# Tuning a minibinder against a pufferfish SCAN box protein

Target, a SCAN box domain-containing protein from Takifugu rubripes: WNTNNKCENRNWSYKQEKAFVALSPSEKLSYQCVKAAVLKAYELIPEHYRQRFRTWKKTEKQTHVDVARELISLCNRWCTAVGVKTFQELFDLVVLEQFKNIVPERIATYINEHQIKTAAQAAVLADEFVLTHKSFRDTSQRDYV

Starting minibinder, 63 residues: SEEEERERKRRILYDFLLKFFARHPLDPEDFPEIAELFSRKLGMDKETFLELFRAAYRRLARQ

Structure prediction before any mutation:
Amino acid sequence: WNTNNKCENRNWSYKQEKAFVALSPSEKLSYQCVKAAVLKAYELIPEHYRQRFRTWKKTEKQTHVDVARELISLCNRWCTAVGVKTFQELFDLVVLEQFKNIVPERIATYINEHQIKTAAQAAVLADEFVLTHKSFRDTSQRDYV
Amino acid sequence: SEEEERERKRRILYDFLLKFFARHPLDPEDFPEIAELFSRKLGMDKETFLELFRAAYRRLARQ
Repeated sequence: WNTNNKCENRNWSYKQEKAFVALSPSEKLSYQCVKAAVLKAYELIPEHYRQRFRTWKKTEKQTHVDVARELISLCNRWCTAVGVKTFQELFDLVVLEQFKNIVPERIATYINEHQIKTAAQAAVLADEFVLTHKSFRDTSQRDYV
Repeated sequence: SEEEERERKRRILYDFLLKFFARHPLDPEDFPEIAELFSRKLGMDKETFLELFRAAYRRLARQ
């Protein structure tokens, strides 16, 4: 069994890519589930590379040149996964990372859920979170609705 | 059948990945690592993701 040929030719081919319009209602629901799952997994790619970059440890088997090569590769993969194309976008990425590192974990989680690109946008969300969740911490947050 | 449903899900996944990678390309050198990441989060085996990533990449590269 050659993995690159047999699996591609069984019941899957790119000729089937044009069949989406002909999908039954249940198949369209399956499509939406697959779409959501892939989008969710794809959002993990930037964080995966960021963590590897920031937590990289030199092993005794690596030279300092090896470490530099790996860090360059990981940083490039991190930036590519975010979609950084300009100096300004890189600047915004680094500032946003530091902003998330400073704020409490609950606020960083709230920021991550909104897929923003800059620390200025994150600051607005953080202030909004504090305003709307202060009463929740005091067990009266639900009552204002 | 269960096999027919699994093949249907693979077809749907490939079709979505093909359209998705056209707008959000991945470096092929990252495919094994990303396939492992997807496998851990989505529950399908790593080899399935790897095969589909490579098939979609080859299709898009044939412009």

The site is mostly helical, with a hydrophobic stretch running from target Val34 through Val38 and Tyr42 to Ile45. Target Glu27 lies at one end, and His48, Tyr49, Arg52 and Arg77 form a polar patch at the other. The binder covers this surface with two helices and their connecting loop.

All structures here are models, and the binding effects estimated from them have not been tested by experiment. Each mutant is built from, and compared with, the best design so far, called the reference.

## L26Y

L26Y is predicted to impair binding. Binder Leu26 sits in the loop against target Tyr42 and Ile45. The mutant cannot be placed reliably on the target, perhaps because the larger ring fits poorly there.

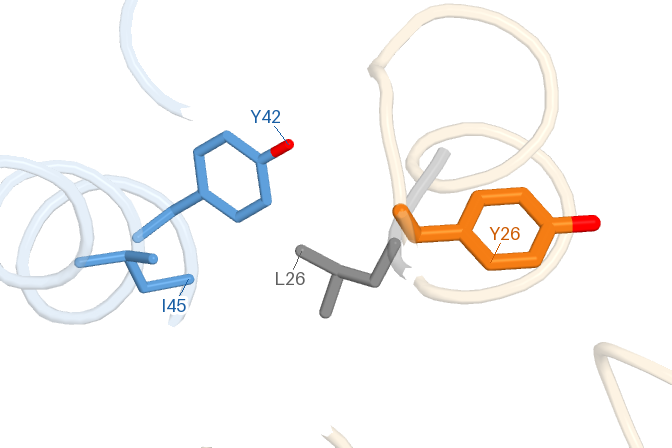
L26Y overlaid on the earlier pose near target Tyr42 and Ile45, with the old side chain gray, the new one orange and target residues blue. Only one of the repeated predictions is pictured each time, with dashes for its possible hydrogen bonds; the text goes by what most predictions agree on, which may be fewer bonds.

## D30E

D30E ranks much higher and becomes the reference. Either acid in binder helix 2 hydrogen-bonds to target Tyr49 and forms a salt bridge with Arg77. The pose shifts, and binder Glu33 now also packs against target Arg52. Glutamate's extra methylene may let the helix settle better while keeping its partners.

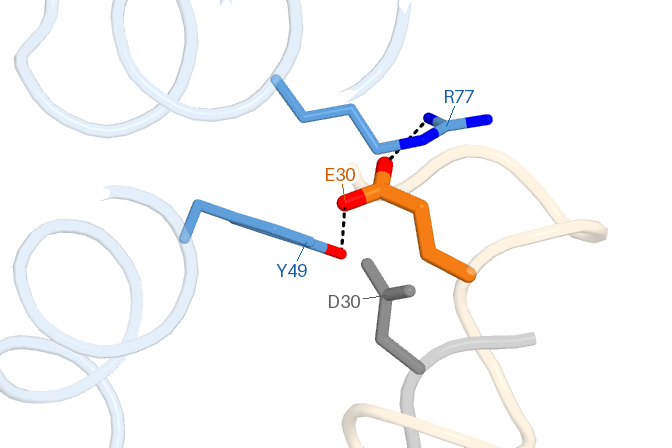
D30E beside target Tyr49 and Arg77.

## L42F

L42F is predicted to be very harmful. In helix 2, leucine touches target Ala37 and Ala41, whereas phenylalanine touches Ala37 and Val38. The binder shifts and its Glu29 loses a salt bridge to target Arg77, suggesting that accommodating the ring in this design has a cost elsewhere.

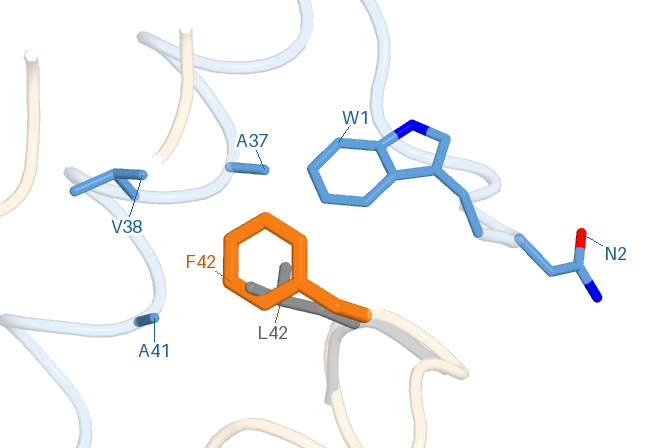
L42F near target Ala37, Val38 and Ala41, with the old binder overlaid on the new pose.

## E2A, E30D and E33D

Together, E2A, E30D and E33D rank much lower. Binder position 2 has no lasting target contact either way, and E30D undoes the earlier gain. Binder Asp33 keeps the salt bridge to target Arg52 but loses the hydrogen bond and packing with His48. Reach seems to matter as well as charge.

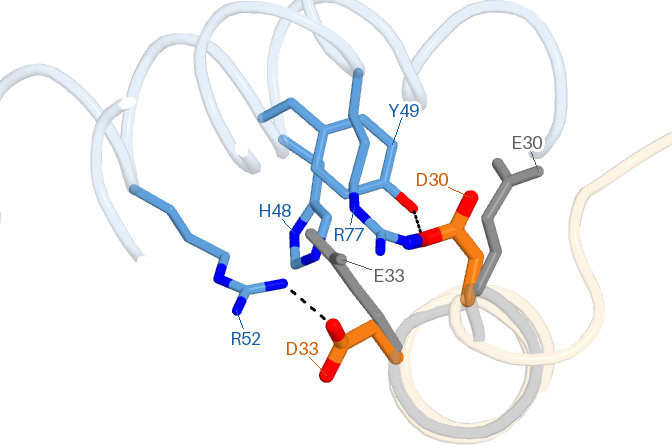
E30D and E33D near target His48, Tyr49, Arg52 and Arg77, in the new pose.

## H24Q, E33D and L37I

Combining H24Q, E33D and L37I is predicted to impair binding severely. Binder position 24 loses its packing and backbone hydrogen bond with target Tyr42. Binder Asp33 again lacks the hydrogen bond to target His48, and binder residues 37 and 38 both leave target Ile45. Any of these losses could contribute.

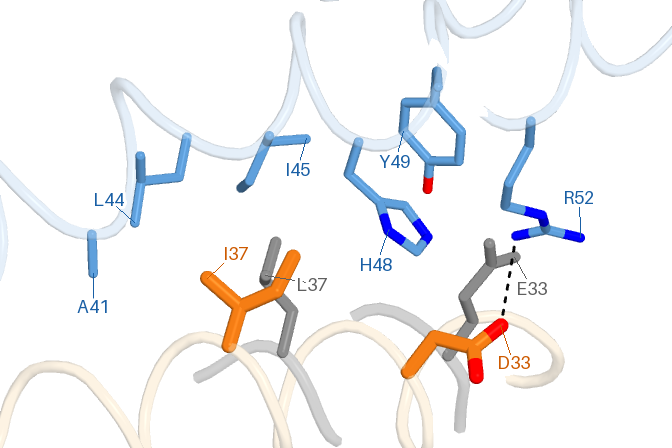
E33D and L37I among target Leu44, Ile45, His48 and Arg52.

## E30Q and L42I

The mutant with E30Q and L42I ranks lower. The binder's neutral Gln30 still hydrogen-bonds to target Tyr49 but cannot form the salt bridge with Arg77. Binder Ile42 trades target Ala41 for Val38. The lost charge is a plausible cause, though the mutations are not tested separately.

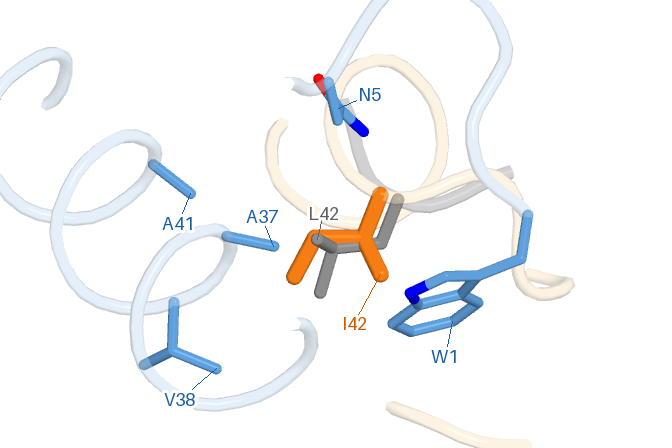
L42I near target Ala37, Val38 and Ala41, in the new pose.

## E2D, K9Q and F16Y

E2D, K9Q and F16Y are predicted to be strongly harmful together. Binder position 2 stays off the target, while binder Gln9 and Tyr16 gain hydrogen bonds to target Ser30 and Tyr31, respectively. The pose shifts, but the contacts do not explain the drop. New hydrogen bonds need not help, since polar groups give up water to form them.

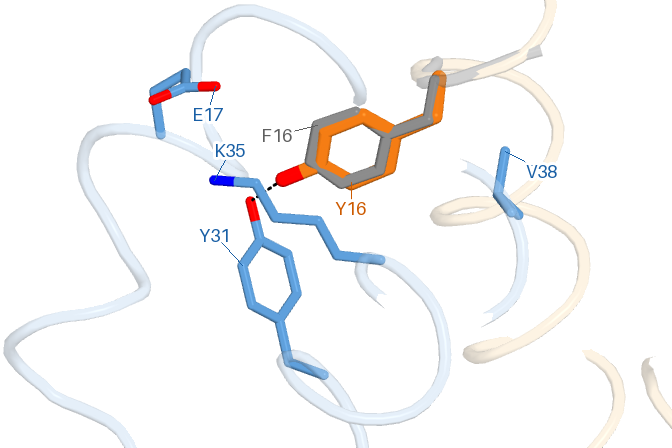
F16Y near target Tyr31, Lys35 and Val38, in the new pose.

## R6Y and F38Y

With R6Y and F38Y, the design ranks far lower. Neither residue at binder position 6 engages the target steadily. Binder Tyr38 loses phenylalanine's contact with target Tyr42, and binder Leu42 leaves target Ala41. The added hydroxyl may sit poorly on this hydrophobic surface.

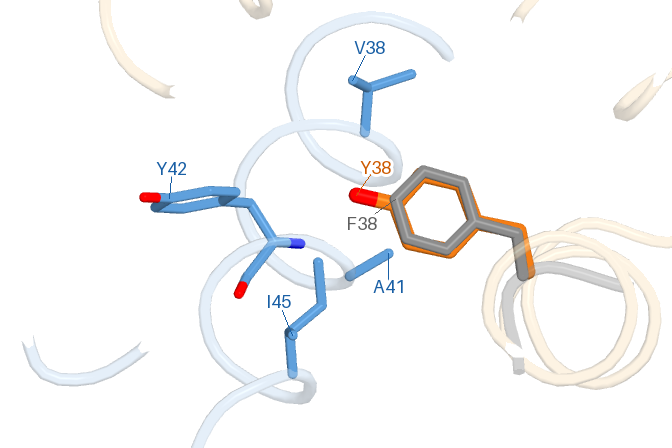
F38Y near target Ala41, Tyr42 and Ile45, in the new pose.

## F20E and L42F

F20E with L42F is predicted to improve binding, and both enter the reference. In helix 1, binder Glu20 retains packing against target Val38, Leu39 and Tyr42, presumably through its methylenes. Binder Phe42 keeps target Ala37 and Ala41 and adds Trp1 and Val38. Since L42F alone ranks much lower, Glu20 makes the difference in this setting, possibly by leaving room for the new ring to settle.

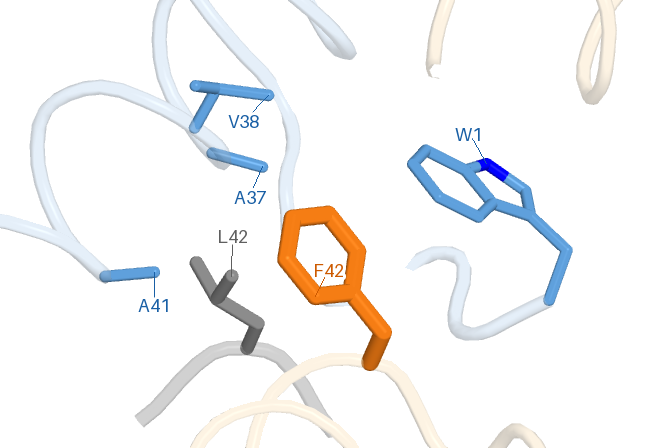
L42F among target Trp1, Ala37, Val38 and Ala41.

## F16E, L17W and I34L

The combination of F16E, L17W and I34L ranks far lower. Binder Glu16 forms polar bonds with target Tyr31 and Lys35 but loses packing against Tyr31 and Val38. Binder Trp17 leans on target Val38 and Tyr42, and binder Leu34 keeps isoleucine's partners. The cost may lie in the shifted pose, where binder Glu30 loses its salt bridge and binder Leu37 leaves target Leu44 and Ile45.

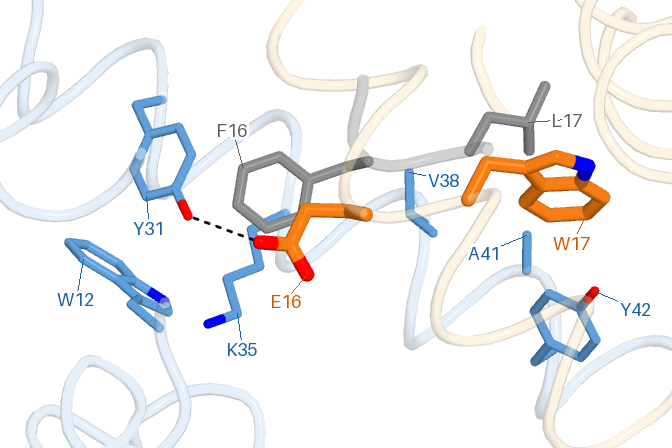
F16E and L17W near target Tyr31, Lys35, Val38 and Tyr42.

## I12A

I12A is predicted to be harmless, but brings no gain and is not kept. Alanine in helix 1 still touches target Tyr31 and Val34 as the pose adjusts, so isoleucine's bulk appears dispensable.

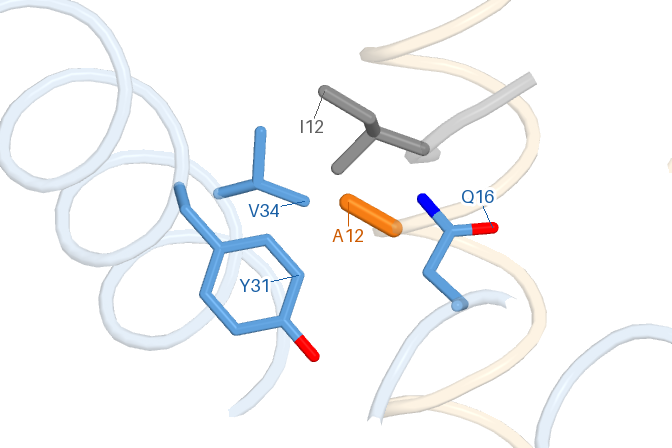
I12A beside target Tyr31 and Val34.

## K19R and D27Y

Pairing K19R with D27Y is predicted to be harmful. Binder Arg19 rests against target Gln16, which lysine only grazes. In the binder's loop, Asp27 forms a salt bridge with target Arg77, whereas tyrosine finds no stable partner. That loss may outweigh the added packing.

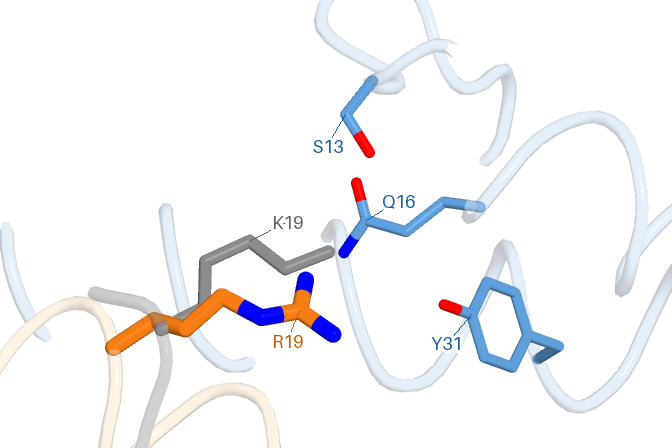
K19R near target Ser13, Gln16 and Tyr31.

## E20V and F21K

E20V plus F21K ranks much lower. In the reference, binder Glu20 lies against target Val38, Leu39 and Tyr42, and binder Phe21 brushes that same tyrosine. The mutant has no dependable pose, so its contacts cannot identify the cause.

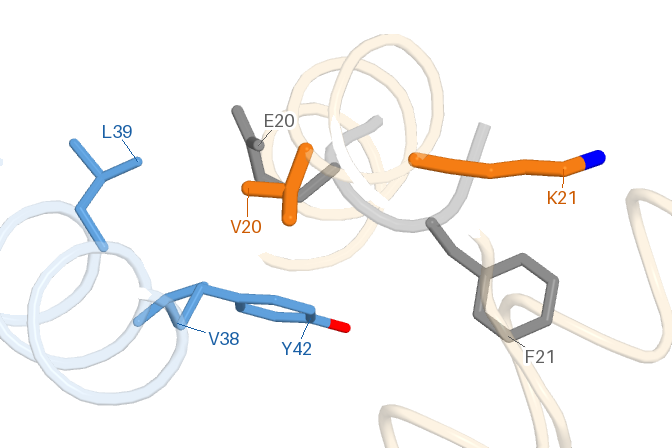
E20V and F21K near target Val38, Leu39 and Tyr42.

## L37V

L37V is predicted to impair binding greatly. Binder Leu37 reaches from helix 2 to target Leu44, Ile45 and His48, and with valine no convincing complex emerges. Valine is shorter, branches close to the backbone and favors helices less, any of which could matter.

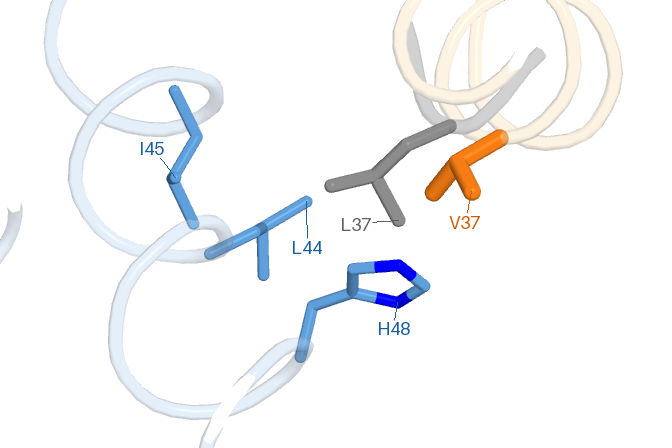
L37V overlaid on the earlier pose beside target Leu44, Ile45 and His48.

## R8M and F38L

The mutant carrying R8M and F38L ranks far lower, and its placement is uncertain. It removes both the charge that pairs with target Glu27 and the ring that covers target Ala41, Tyr42 and Ile45. Either loss could be responsible.

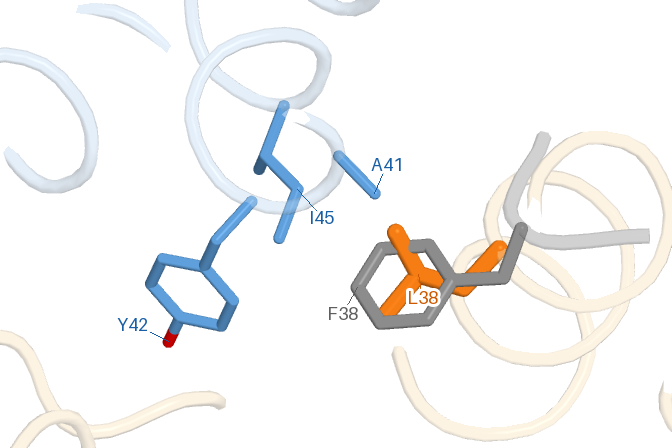
F38L near target Ala41, Tyr42 and Ile45.

## E20W and E30Y

Introducing E20W and E30Y is predicted to be very harmful, leaving no reliable pose. Binder Tyr30 cannot replace the salt bridge to target Arg77, and binder Trp20 may crowd the hydrophobic stretch.

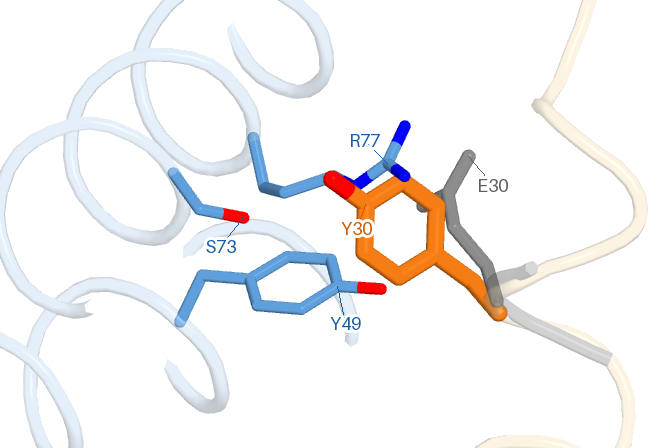
E30Y overlaid on the earlier pose near target Tyr49, Ser73 and Arg77.

## E5M

E5M ranks about level with the reference and is not carried forward. Binder Glu5 only skims target Ser30, and methionine makes no persistent contact, as suits a peripheral position.

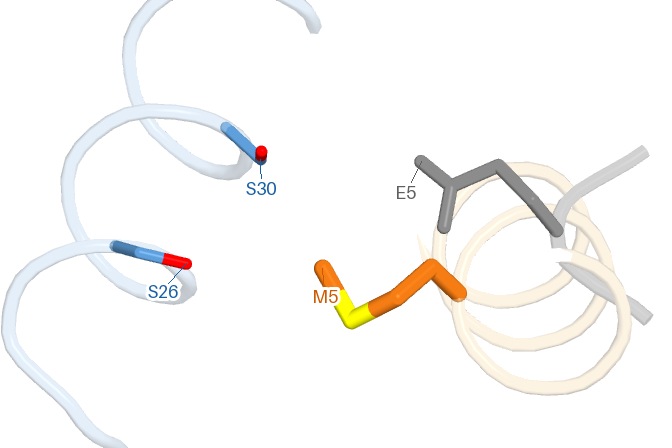
E5M near target Ser26 and Ser30.

## R8V

R8V is predicted to impair binding. Binder Arg8 in helix 1 lies against target Glu27 and forms a salt bridge with it. The short, neutral valine hardly reaches that residue, which probably explains the decline.

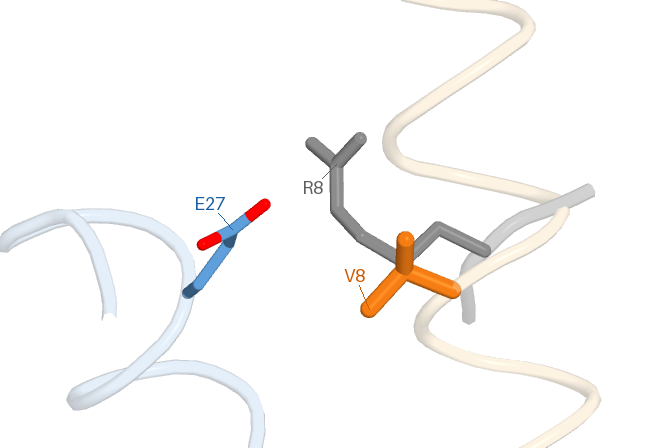
R8V beside target Glu27.

## R8V, F16V and K41E

Together, R8V, F16V and K41E are predicted to be helpful, and all are kept. Binder Val8 touches target Glu27 without a salt bridge. Binder Val16 retains target Tyr31, Lys35 and Val38 and adds Val34. Binder Glu41 keeps lysine's contacts with target Ala41 and Leu44, while binder Phe42 leaves that alanine.

Because R8V alone ranks lower, the gain presumably depends on F16V, K41E or both. A smaller residue 16 may let helix 1 seat better in the shifted pose.

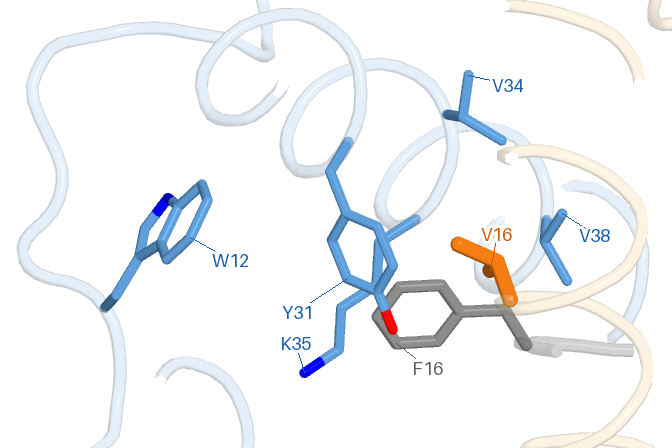
F16V among target Tyr31, Val34, Lys35 and Val38.

## What the target wants from a binder

This last mutant is the best design overall. It carries R8V, F16V, F20E, D30E, K41E and L42F, ranks far above the start and has a confidently predicted interface.

Final sequence: SEEEEREVKRRILYDVLLKEFARHPLDPEEFPEIAELFSREFGMDKETFLELFRAAYRRLARQ

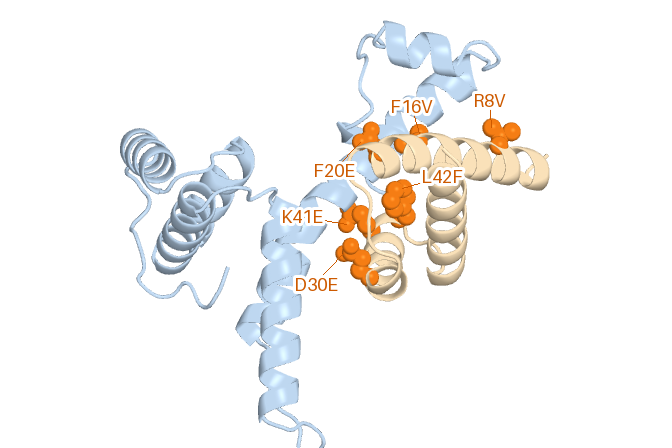
The final complex, with the target pale blue, the binder pale orange and side chains changed from the start as orange spheres.

The predictions favor a hydrophobic center on binder helix 2, with Ile34, Leu37 and Phe38 gathered around target Ile45. Leucine at 37 is best supported, since valine alone ranks much lower. Every mutant altering 34 or 38 also falls, though always alongside other mutations.

At the target's polar patch, the models prefer acids with enough reach: binder Glu30 for target Tyr49 and Arg77, and binder Glu33 for target His48 and Arg52. Mutants that shorten these, or remove the charge at binder position 27 or 30, rank lower. In the binder's loop, the predictions also favor keeping His24 and avoiding tyrosine at 26.

Helix 1 appears to need less bulk. Alanine is tolerated at 12, and valine at 16 and glutamate at 20 belong to favored combinations, whereas mutants with tyrosine or glutamate at 16 rank far lower. Binder Phe42 and Val8 are each predicted to be harmful alone, and are favored only with their accompanying mutations.